Scientist: This site on a bacterial acetyltransferase mixes aromatic and aliphatic side chains with charged ones and exposed backbone. How does a nanobody cover the greasy parts while giving the polar groups partners?

The target sequence is MISSSRSGLSPIKLGNNVMVAQNVQIIGGNHAFNRTDLPMMFQGEGKQGPIVIENDVWLGASCIILTGVTIGEGAIIAAGSVVTKSVEPYSIVGGNPAKLIKKRENE

The starting nanobody is QVQLVESGGGLVQSGDSLRLSCTASGRLYDFLAVGWYRQAPGKRRELVADIIMNGRTHYADSVKGRFTISRDNTKDTVYLQMNSLKPEDTAVYYCNAISEDATTDYWGKGTQVTVSS

Here is the predicted structure of the unmutated complex.
């Protein structure tokens, strides 16, 4: 199940064969969640842009994908990661903020 | 602490088959990805094949159609069936497993595969 919260109007685009583990959050705006006690949110000043998840991506349990990133084809997002920057194809990334752990392709 | 033990390497002729095995001393099914990398002399270590938690597999282009990765979770073992071997497949083959949150990355000691023409 993908859980998505939006405080901006950033599009979310999903490719084919994206595998989503539990409690994945895809976030359209950087400041939306710090104002959840308000009936309306002001548009934040944070980074805004499309979130693109390419084909064959694995999104690990409880990972968080922030606005403006592209997750390349075949990438694996380890459980519990916070993805703040775009991820190259066929990469395994992890941590908060997520960083490259290894590549699944030969260079 | 998990230890990975490879077996099944050896010297074979071009066109032959080998099956590599990697047995984990812990539970293999808890890992995000398990698979095989190889390193030939003077070259960087490269992916051969892996299998992720949901069973999806990925292969390097150079081995697609010739190699098959499979996993037996009841034996905590991952296999690499290598068919139609070529001299360029000559390398040390390493088993690798990475934890679900990617905080732990285990490597075996490697097993030599040598393919003569």
């Amino acid at each position: 199940m993908i859980s998505s919260s939006r405080s901006g109007l950033s599009p979310i685009k999903l490719g084919n064969n994206v595998m989503v583990a539990q409690n994945v959050q895809i976030i359209g705006g950087n400041h939306a969640f710090n104002r959840t006690d308000l009936p309306m949110m002001f548009q934040g000043e944070g980074k805004q842009g499309p979130i693109v998840i390419e084909n064959d991506v694995w999104l690990g349990a409880s990972c968080i994908i922030l606005t403006g990133v592209t997750i390349g084809e075949g990438a694996i997002i380890a459980a519990g990661s916070v993805v703040t920057k775009s991820v190259e194809p066929y990469s395994i990334v992890g941590g908060n903020p997520a960083k490259l752990i290894k590549k699944r392709e030969n260079e | 602490q998990v230890q990975l033990v490879e077996s099944g390497g050896g010297l074979v002729q071009s066109g032959d088959s080998l099956r590599l095995s990697c047995t984990a001393s812990g539970r293999l099914y808890d890992f995000l990805a398990v698979g095989w990398y190889r390193q030939a002399p003077g070259k960087r270590r490269e992916l051969v094949a892996d299998i992720i938690m949901n069973g999806r597999t990925h292969y390097a282009d150079s081995v697609k159609g010739r190699f098959t990765i499979s996993r037996d979770n009841t034996k905590d073992t991952v296999y690499l069936q290598m068919n139609s071997l070529k001299p360029e497949d000559t390398a040390v083959y390493y088993c690798n497993a990475i934890s679900e949150d990617a905080t732990t990355d285990y490597w075996g000691k490697g097993t030599q595969v040598t393919v003569s023409s």

Colleague: Every structure here is a model of the complex, and every outcome is a prediction rather than a measurement. Numbering runs sequentially along each chain, without an antibody scheme. At the start, the binder's CDR1 rests on target Ile76 and Ala78, CDR2 reaches Met19, Trp58 and Arg104, and CDR3 meets Ala79, Ile101 and Lys102. Each variant is compared with the reference, the best design so far.

Scientist: What does N54P do in CDR2?

Colleague: It is predicted to destabilize the complex severely. Binder Asn54 lies against target Met19 and Trp58, and with proline there the binder has no reliable placement. Proline removes a backbone NH and restricts the backbone's angles, so it may distort this turn.

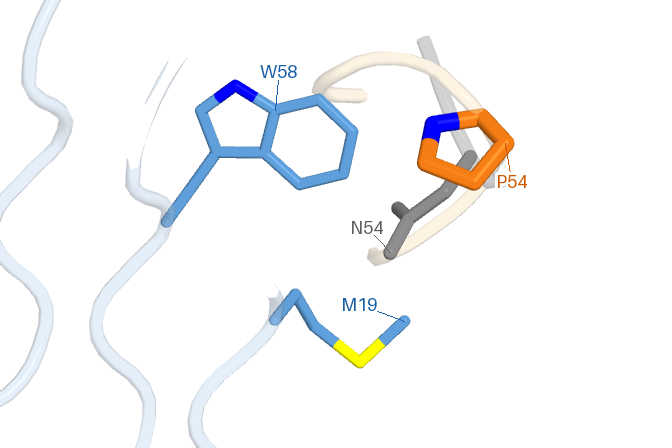
N54P is overlaid on the earlier pose beside target Met19 and Trp58, with the old side chain gray, the new one orange and target residues blue. In every panel, a dashed line is a polar contact in that particular model; the discussion ignores those that don't recur across predictions.

Scientist: And I52F, in the same loop?

Colleague: That is predicted to be very harmful. Binder Ile52 sits against target Trp58, while the phenylalanine variant finds no convincing fit. Both residues are hydrophobic, so the likely difficulty is the size and flat shape of the ring.

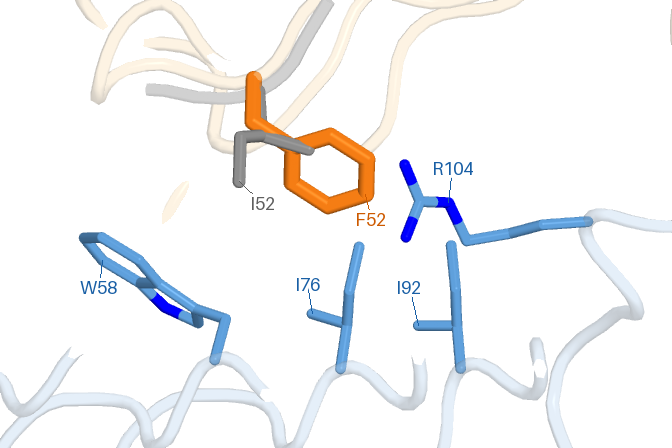
I52F is laid onto the earlier pose among target Trp58, Ile76, Ile92 and Arg104.

Scientist: How does N54G+R56V fare?

Colleague: The pair is predicted to destabilize the complex greatly. In the reference, binder Asn54 touches target Met19 and Trp58, and binder Arg56 leans on Met19 and hydrogen-bonds to the backbone of Asn17. The variant's placement is uncertain. Glycine offers no side chain for packing, and valine's cannot donate a hydrogen bond, so either edit or both could be responsible.

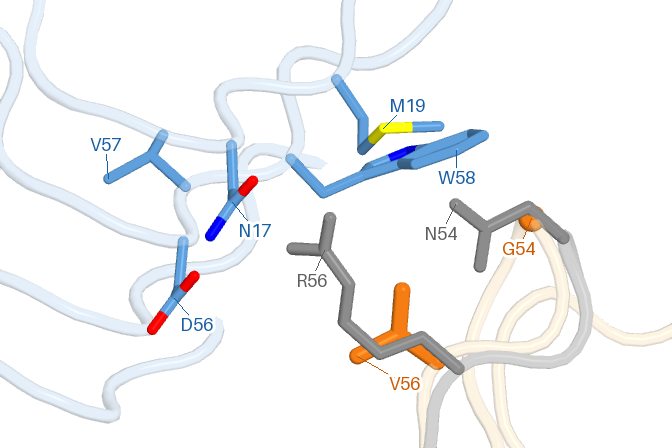
N54G+R56V is superimposed on the earlier pose with target Asn17, Met19, Asp56, Val57 and Trp58.

Scientist: What about I98L in CDR3?

Colleague: It is predicted to be harmful. Binder Ile98 rests on target Ile101, and the leucine variant gives no dependable arrangement to compare. Leucine has the same size and branches farther from the backbone, but the contacts don't explain the loss.

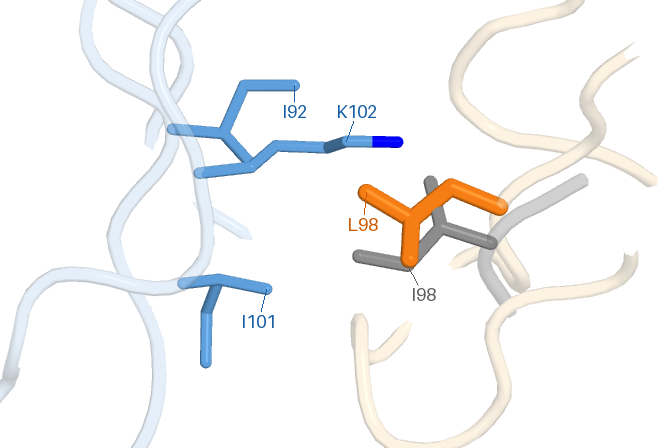
I98L is shown with target Ile92, Ile101 and Lys102.

Scientist: Farther along CDR3, what comes of D105T?

Colleague: A large destabilization is predicted. Binder Asp105 forms a salt bridge with target Lys102, and with threonine the binder cannot be positioned with confidence. Threonine is polar but neutral, which suggests that the negative charge matters opposite this lysine.

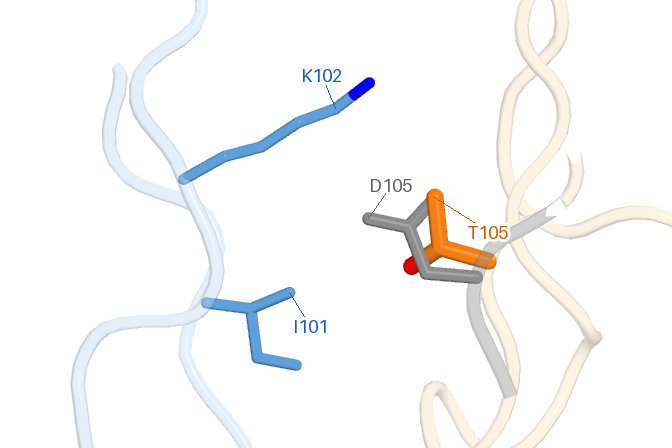
D105T appears beside target Ile101 and Lys102.

Scientist: What happens with I52K?

Colleague: It is predicted to be strongly harmful. The isoleucine that lies on target Trp58 gives way to a flexible, charged chain, and no clear binding mode emerges. Burying that charge would probably be costly, particularly with target Arg104 nearby.

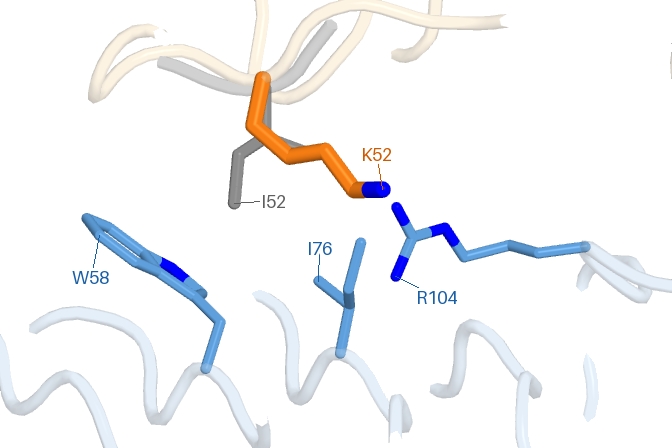
I52K is overlaid on the earlier pose near target Trp58, Ile76 and Arg104.

Scientist: And D105E?

Colleague: This edit is predicted to stabilize the complex, and it joins the reference. Binder Glu105 keeps the salt bridge to target Lys102, and Tyr37 in the binder's framework gains a hydrogen bond to the same lysine. The extra methylene may let the lysine sit where both can reach it. Read alongside D105T, this suggests that the position needs an acid and benefits from a longer one.

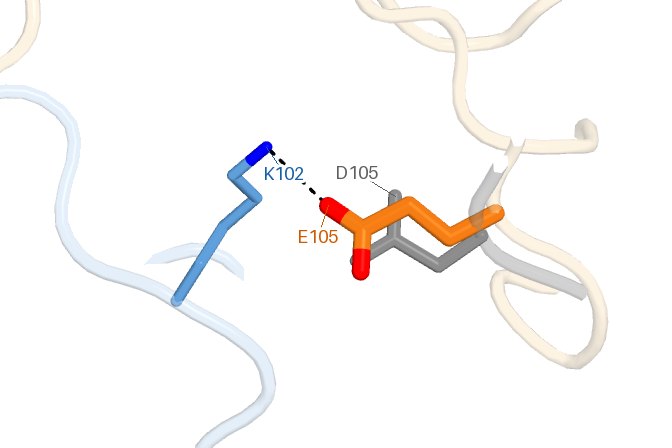
D105E is drawn with target Lys102.

Scientist: What does A102V do in the binder's CDR3?

Colleague: It is predicted to be very harmful. Binder Ala102 only grazes target Ala78 and Ile101, and the valine variant has no trustworthy placement. Light contact need not mean spare room: the branched side chain may crowd the target or alter the loop.

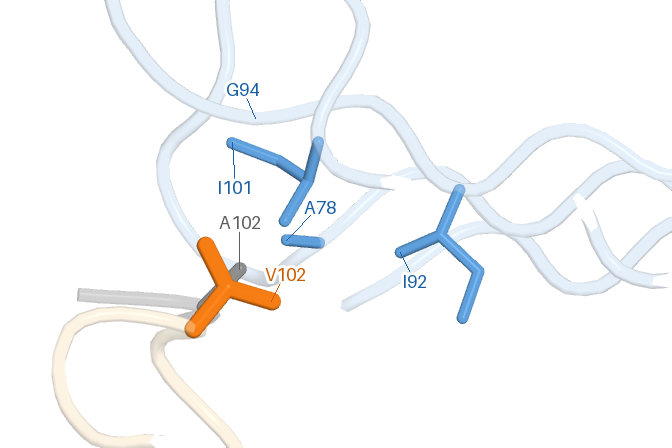
A102V is shown among target Ala78, Ile92, Gly94 and Ile101.

Scientist: How about A33G in CDR1?

Colleague: The prediction is a much less stable complex. Binder Ala33 just brushes target Ile92, and with glycine the binding geometry is unresolved. So faint a contact hardly explains the loss. Glycine may instead make the loop too flexible.

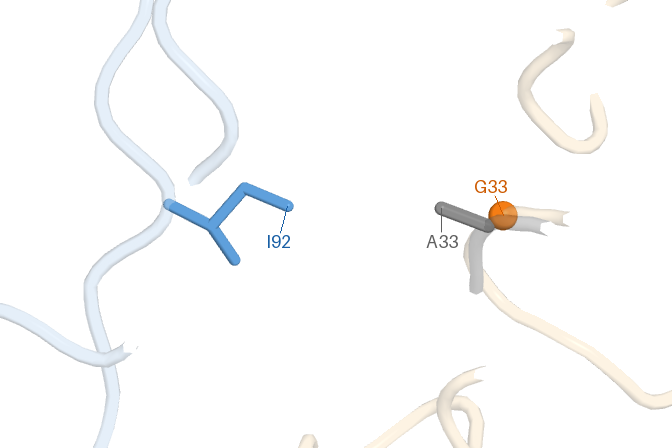
A33G appears next to target Ile92.

Scientist: What is the result of V34I+N54P?

Colleague: Together they are predicted to be highly harmful. Binder Val34, in CDR1, has no lasting contact with the target, while Asn54 lies on target Trp58. The variant cannot be placed reliably. Proline alone is damaging in the starting design and could account for this, leaving the effect of V34I unknown.

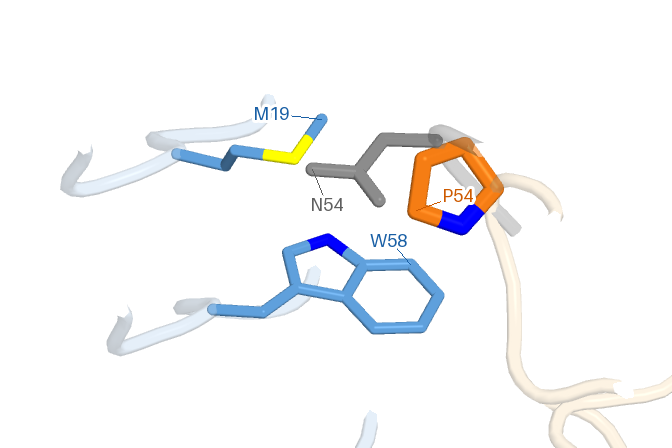
The N54P edit of this pair is shown with target Met19 and Trp58.

Scientist: And I98L+T104L, both in CDR3?

Colleague: This pair is predicted to be helpful, and both edits carry forward alongside D105E. In the preceding reference, binder Ile98 only skims target Ile101 and Lys102, whereas Leu98 settles against Ile92 and Ile101. Binder position 104 makes no steady target contact as either threonine or leucine.

The fuller hydrophobic packing is a plausible benefit, yet I98L alone is predicted to be harmful in the starting design. Leu104 might reshape the loop, or Glu105 might change what fits at position 98. Neither new edit can take the credit separately.

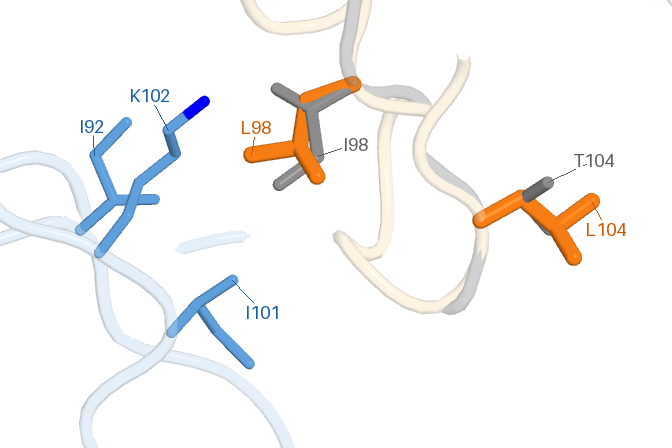
I98L+T104L is drawn with target Ile92, Ile101 and Lys102.

Scientist: What does M53I do in CDR2?

Colleague: It is predicted to destabilize the complex. Binder Met53 and its replacement both lie against target Trp58, so the contacts alone don't explain the difference. Perhaps flexible, unbranched methionine follows the indole surface more closely than isoleucine can.

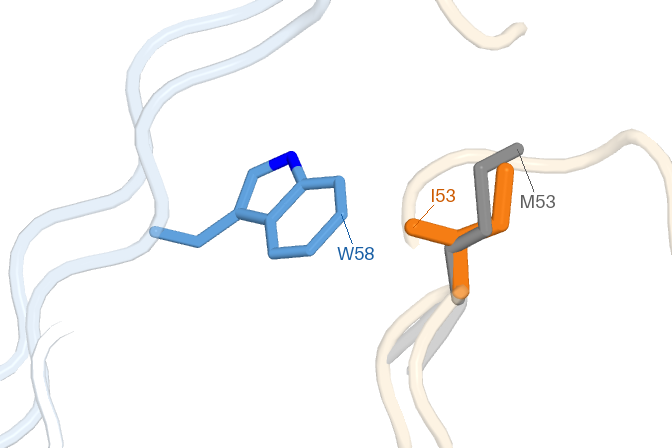
M53I is shown against target Trp58.

Scientist: How does N54P fare in the current reference?

Colleague: Here too it is predicted to be severely harmful. Binder Asn54 still rests on target Trp58, and proline again leaves the binding mode undefined. The same result in different backgrounds points to a local requirement of CDR2 that the CDR3 edits do not relieve.

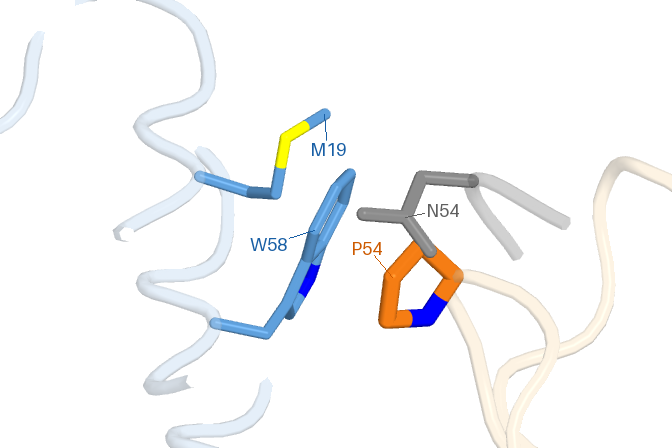
N54P appears beside target Met19 and Trp58.

Scientist: What about A33V?

Colleague: It is predicted to stabilize the complex and becomes part of the reference. Binder Ala33 has no persistent target contact in this background, while Val33 lightly touches target Ile92. Neighboring binder Leu32 also gains packing against target Trp58. Since glycine goes the other way, I infer that a larger, more restrictive residue helps position CDR1, with some of the benefit coming through its neighbor.

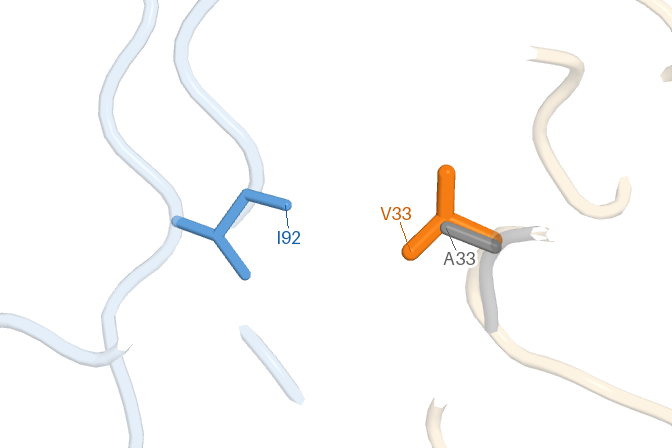
A33V is drawn next to target Ile92.

Scientist: And A102L?

Colleague: That is predicted to destabilize the complex sharply. Binder Ala102 makes only glancing contact with target Ala78 and Ile101, and no credible arrangement emerges for leucine. Valine and leucine branch differently yet both fare badly, so limited space is the simplest reading.

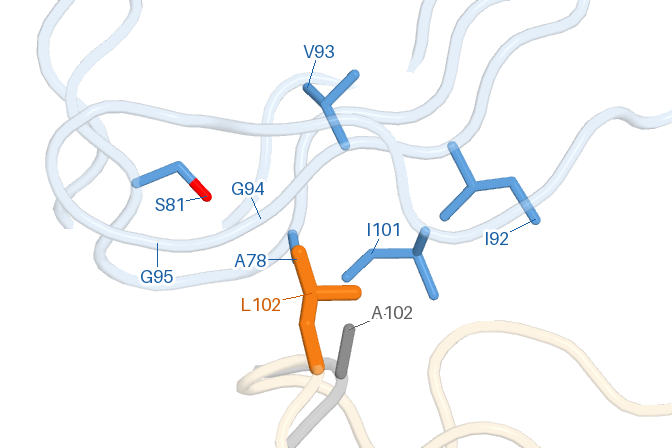
A102L is laid onto the earlier pose among target Ala78, Ser81, Ile92, Val93, Gly94, Gly95 and Ile101.

Scientist: What comes of L98K?

Colleague: It is predicted to be very harmful. Binder Leu98 now nestles against target Ile92, Ile101 and Lys102, whereas the lysine variant's placement is uncertain. A positive charge is probably a poor match for those isoleucines and may repel the target's own lysine.

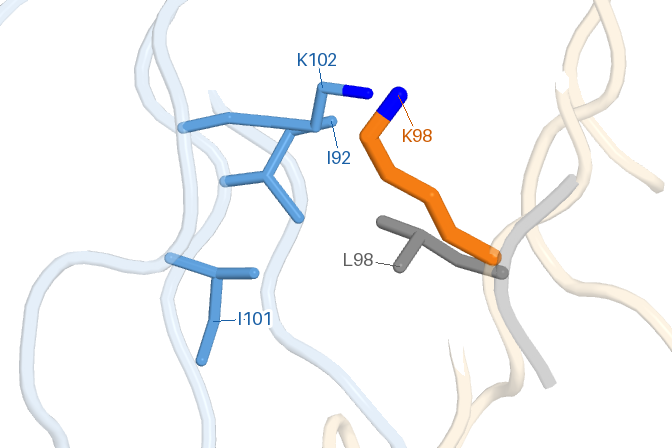
L98K is superimposed on the earlier pose with target Ile92, Ile101 and Lys102.

Scientist: How about D101E in CDR3?

Colleague: It is predicted to be harmless, with essentially no change, so the reference keeps Asp101. That binder aspartate rests on target Ala79, while glutamate just brushes Ala78 and Ala79. Neither forms a salt bridge with the target, which may be why extra reach brings nothing here, unlike at binder position 105.

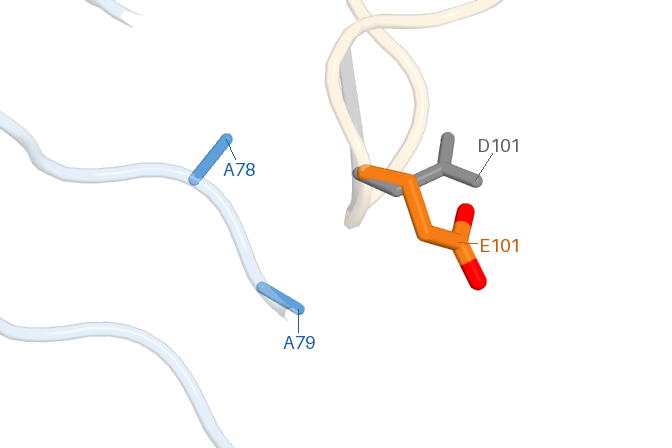
D101E is shown with target Ala78 and Ala79.

Scientist: What does I52E do?

Colleague: It is predicted to destabilize the complex greatly. Binder Ile52 lies against both target Trp58 and Ile76 in this reference, and the glutamate variant has no well-defined fit. With phenylalanine and lysine also disfavored, the position appears to need a compact hydrophobic side chain, and nearby target Arg104 seems unable to compensate for burying an acid.

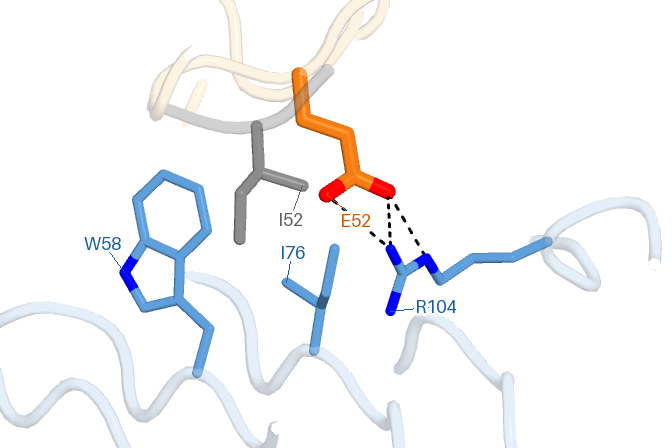
I52E is overlaid on the earlier pose near target Trp58, Ile76 and Arg104.

Scientist: Which design comes out best overall?

Colleague: The one carrying A33V+I98L+T104L+D105E, which is predicted to form a far more stable complex than the starting design and has a confidently modelled interface.

Its sequence is QVQLVESGGGLVQSGDSLRLSCTASGRLYDFLVVGWYRQAPGKRRELVADIIMNGRTHYADSVKGRFTISRDNTKDTVYLQMNSLKPEDTAVYYCNALSEDATLEYWGKGTQVTVSS

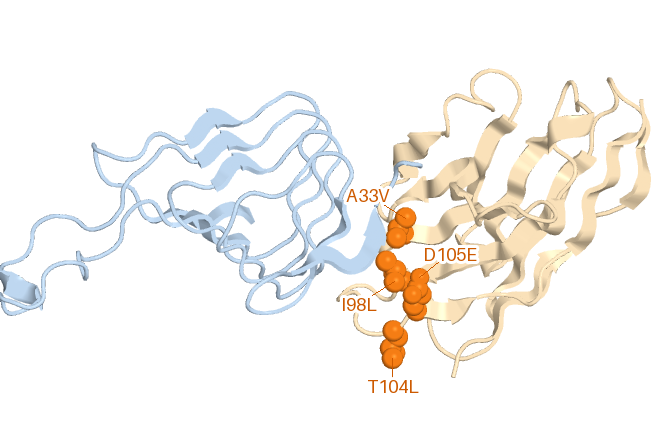
The whole final complex has the target in pale blue and the binder in pale orange, with side chains that differ from the start as orange spheres.

Scientist: So what does this target want from a binder?

Colleague: The predictions favor closely fitted packing, flanked by partners for the target's positive charges. Binder Leu32, Ile52, Met53 and Asn54 gather around target Trp58, with Leu32 and Ile52 also covering Ile76. Binder Leu98 covers target Ile92 and Ile101, though it is favored only in the company of Leu104 and Glu105. Valine is the preferred residue of those tried at binder position 33.

Target Lys102 is best served by a long acid at binder position 105, with hydrogen bonds from Tyr37 and Asn96. Target Arg104 pairs with binder Asp50 and lies against Leu47 and His58. Binder Arg56, His58 and Glu100 hydrogen-bond to the target's backbone. Among these polar partners, only position 105 is varied on its own, so the others' importance is inferred from the modelled contacts.

On the binder, the predictions argue against charge or an aromatic ring at 52, isoleucine at 53, proline at 54, and trimming 54 and 56 together. They also disfavor glycine at 33, lysine at 98 and losing the acid at 105, and they favor keeping position 102 as small as alanine.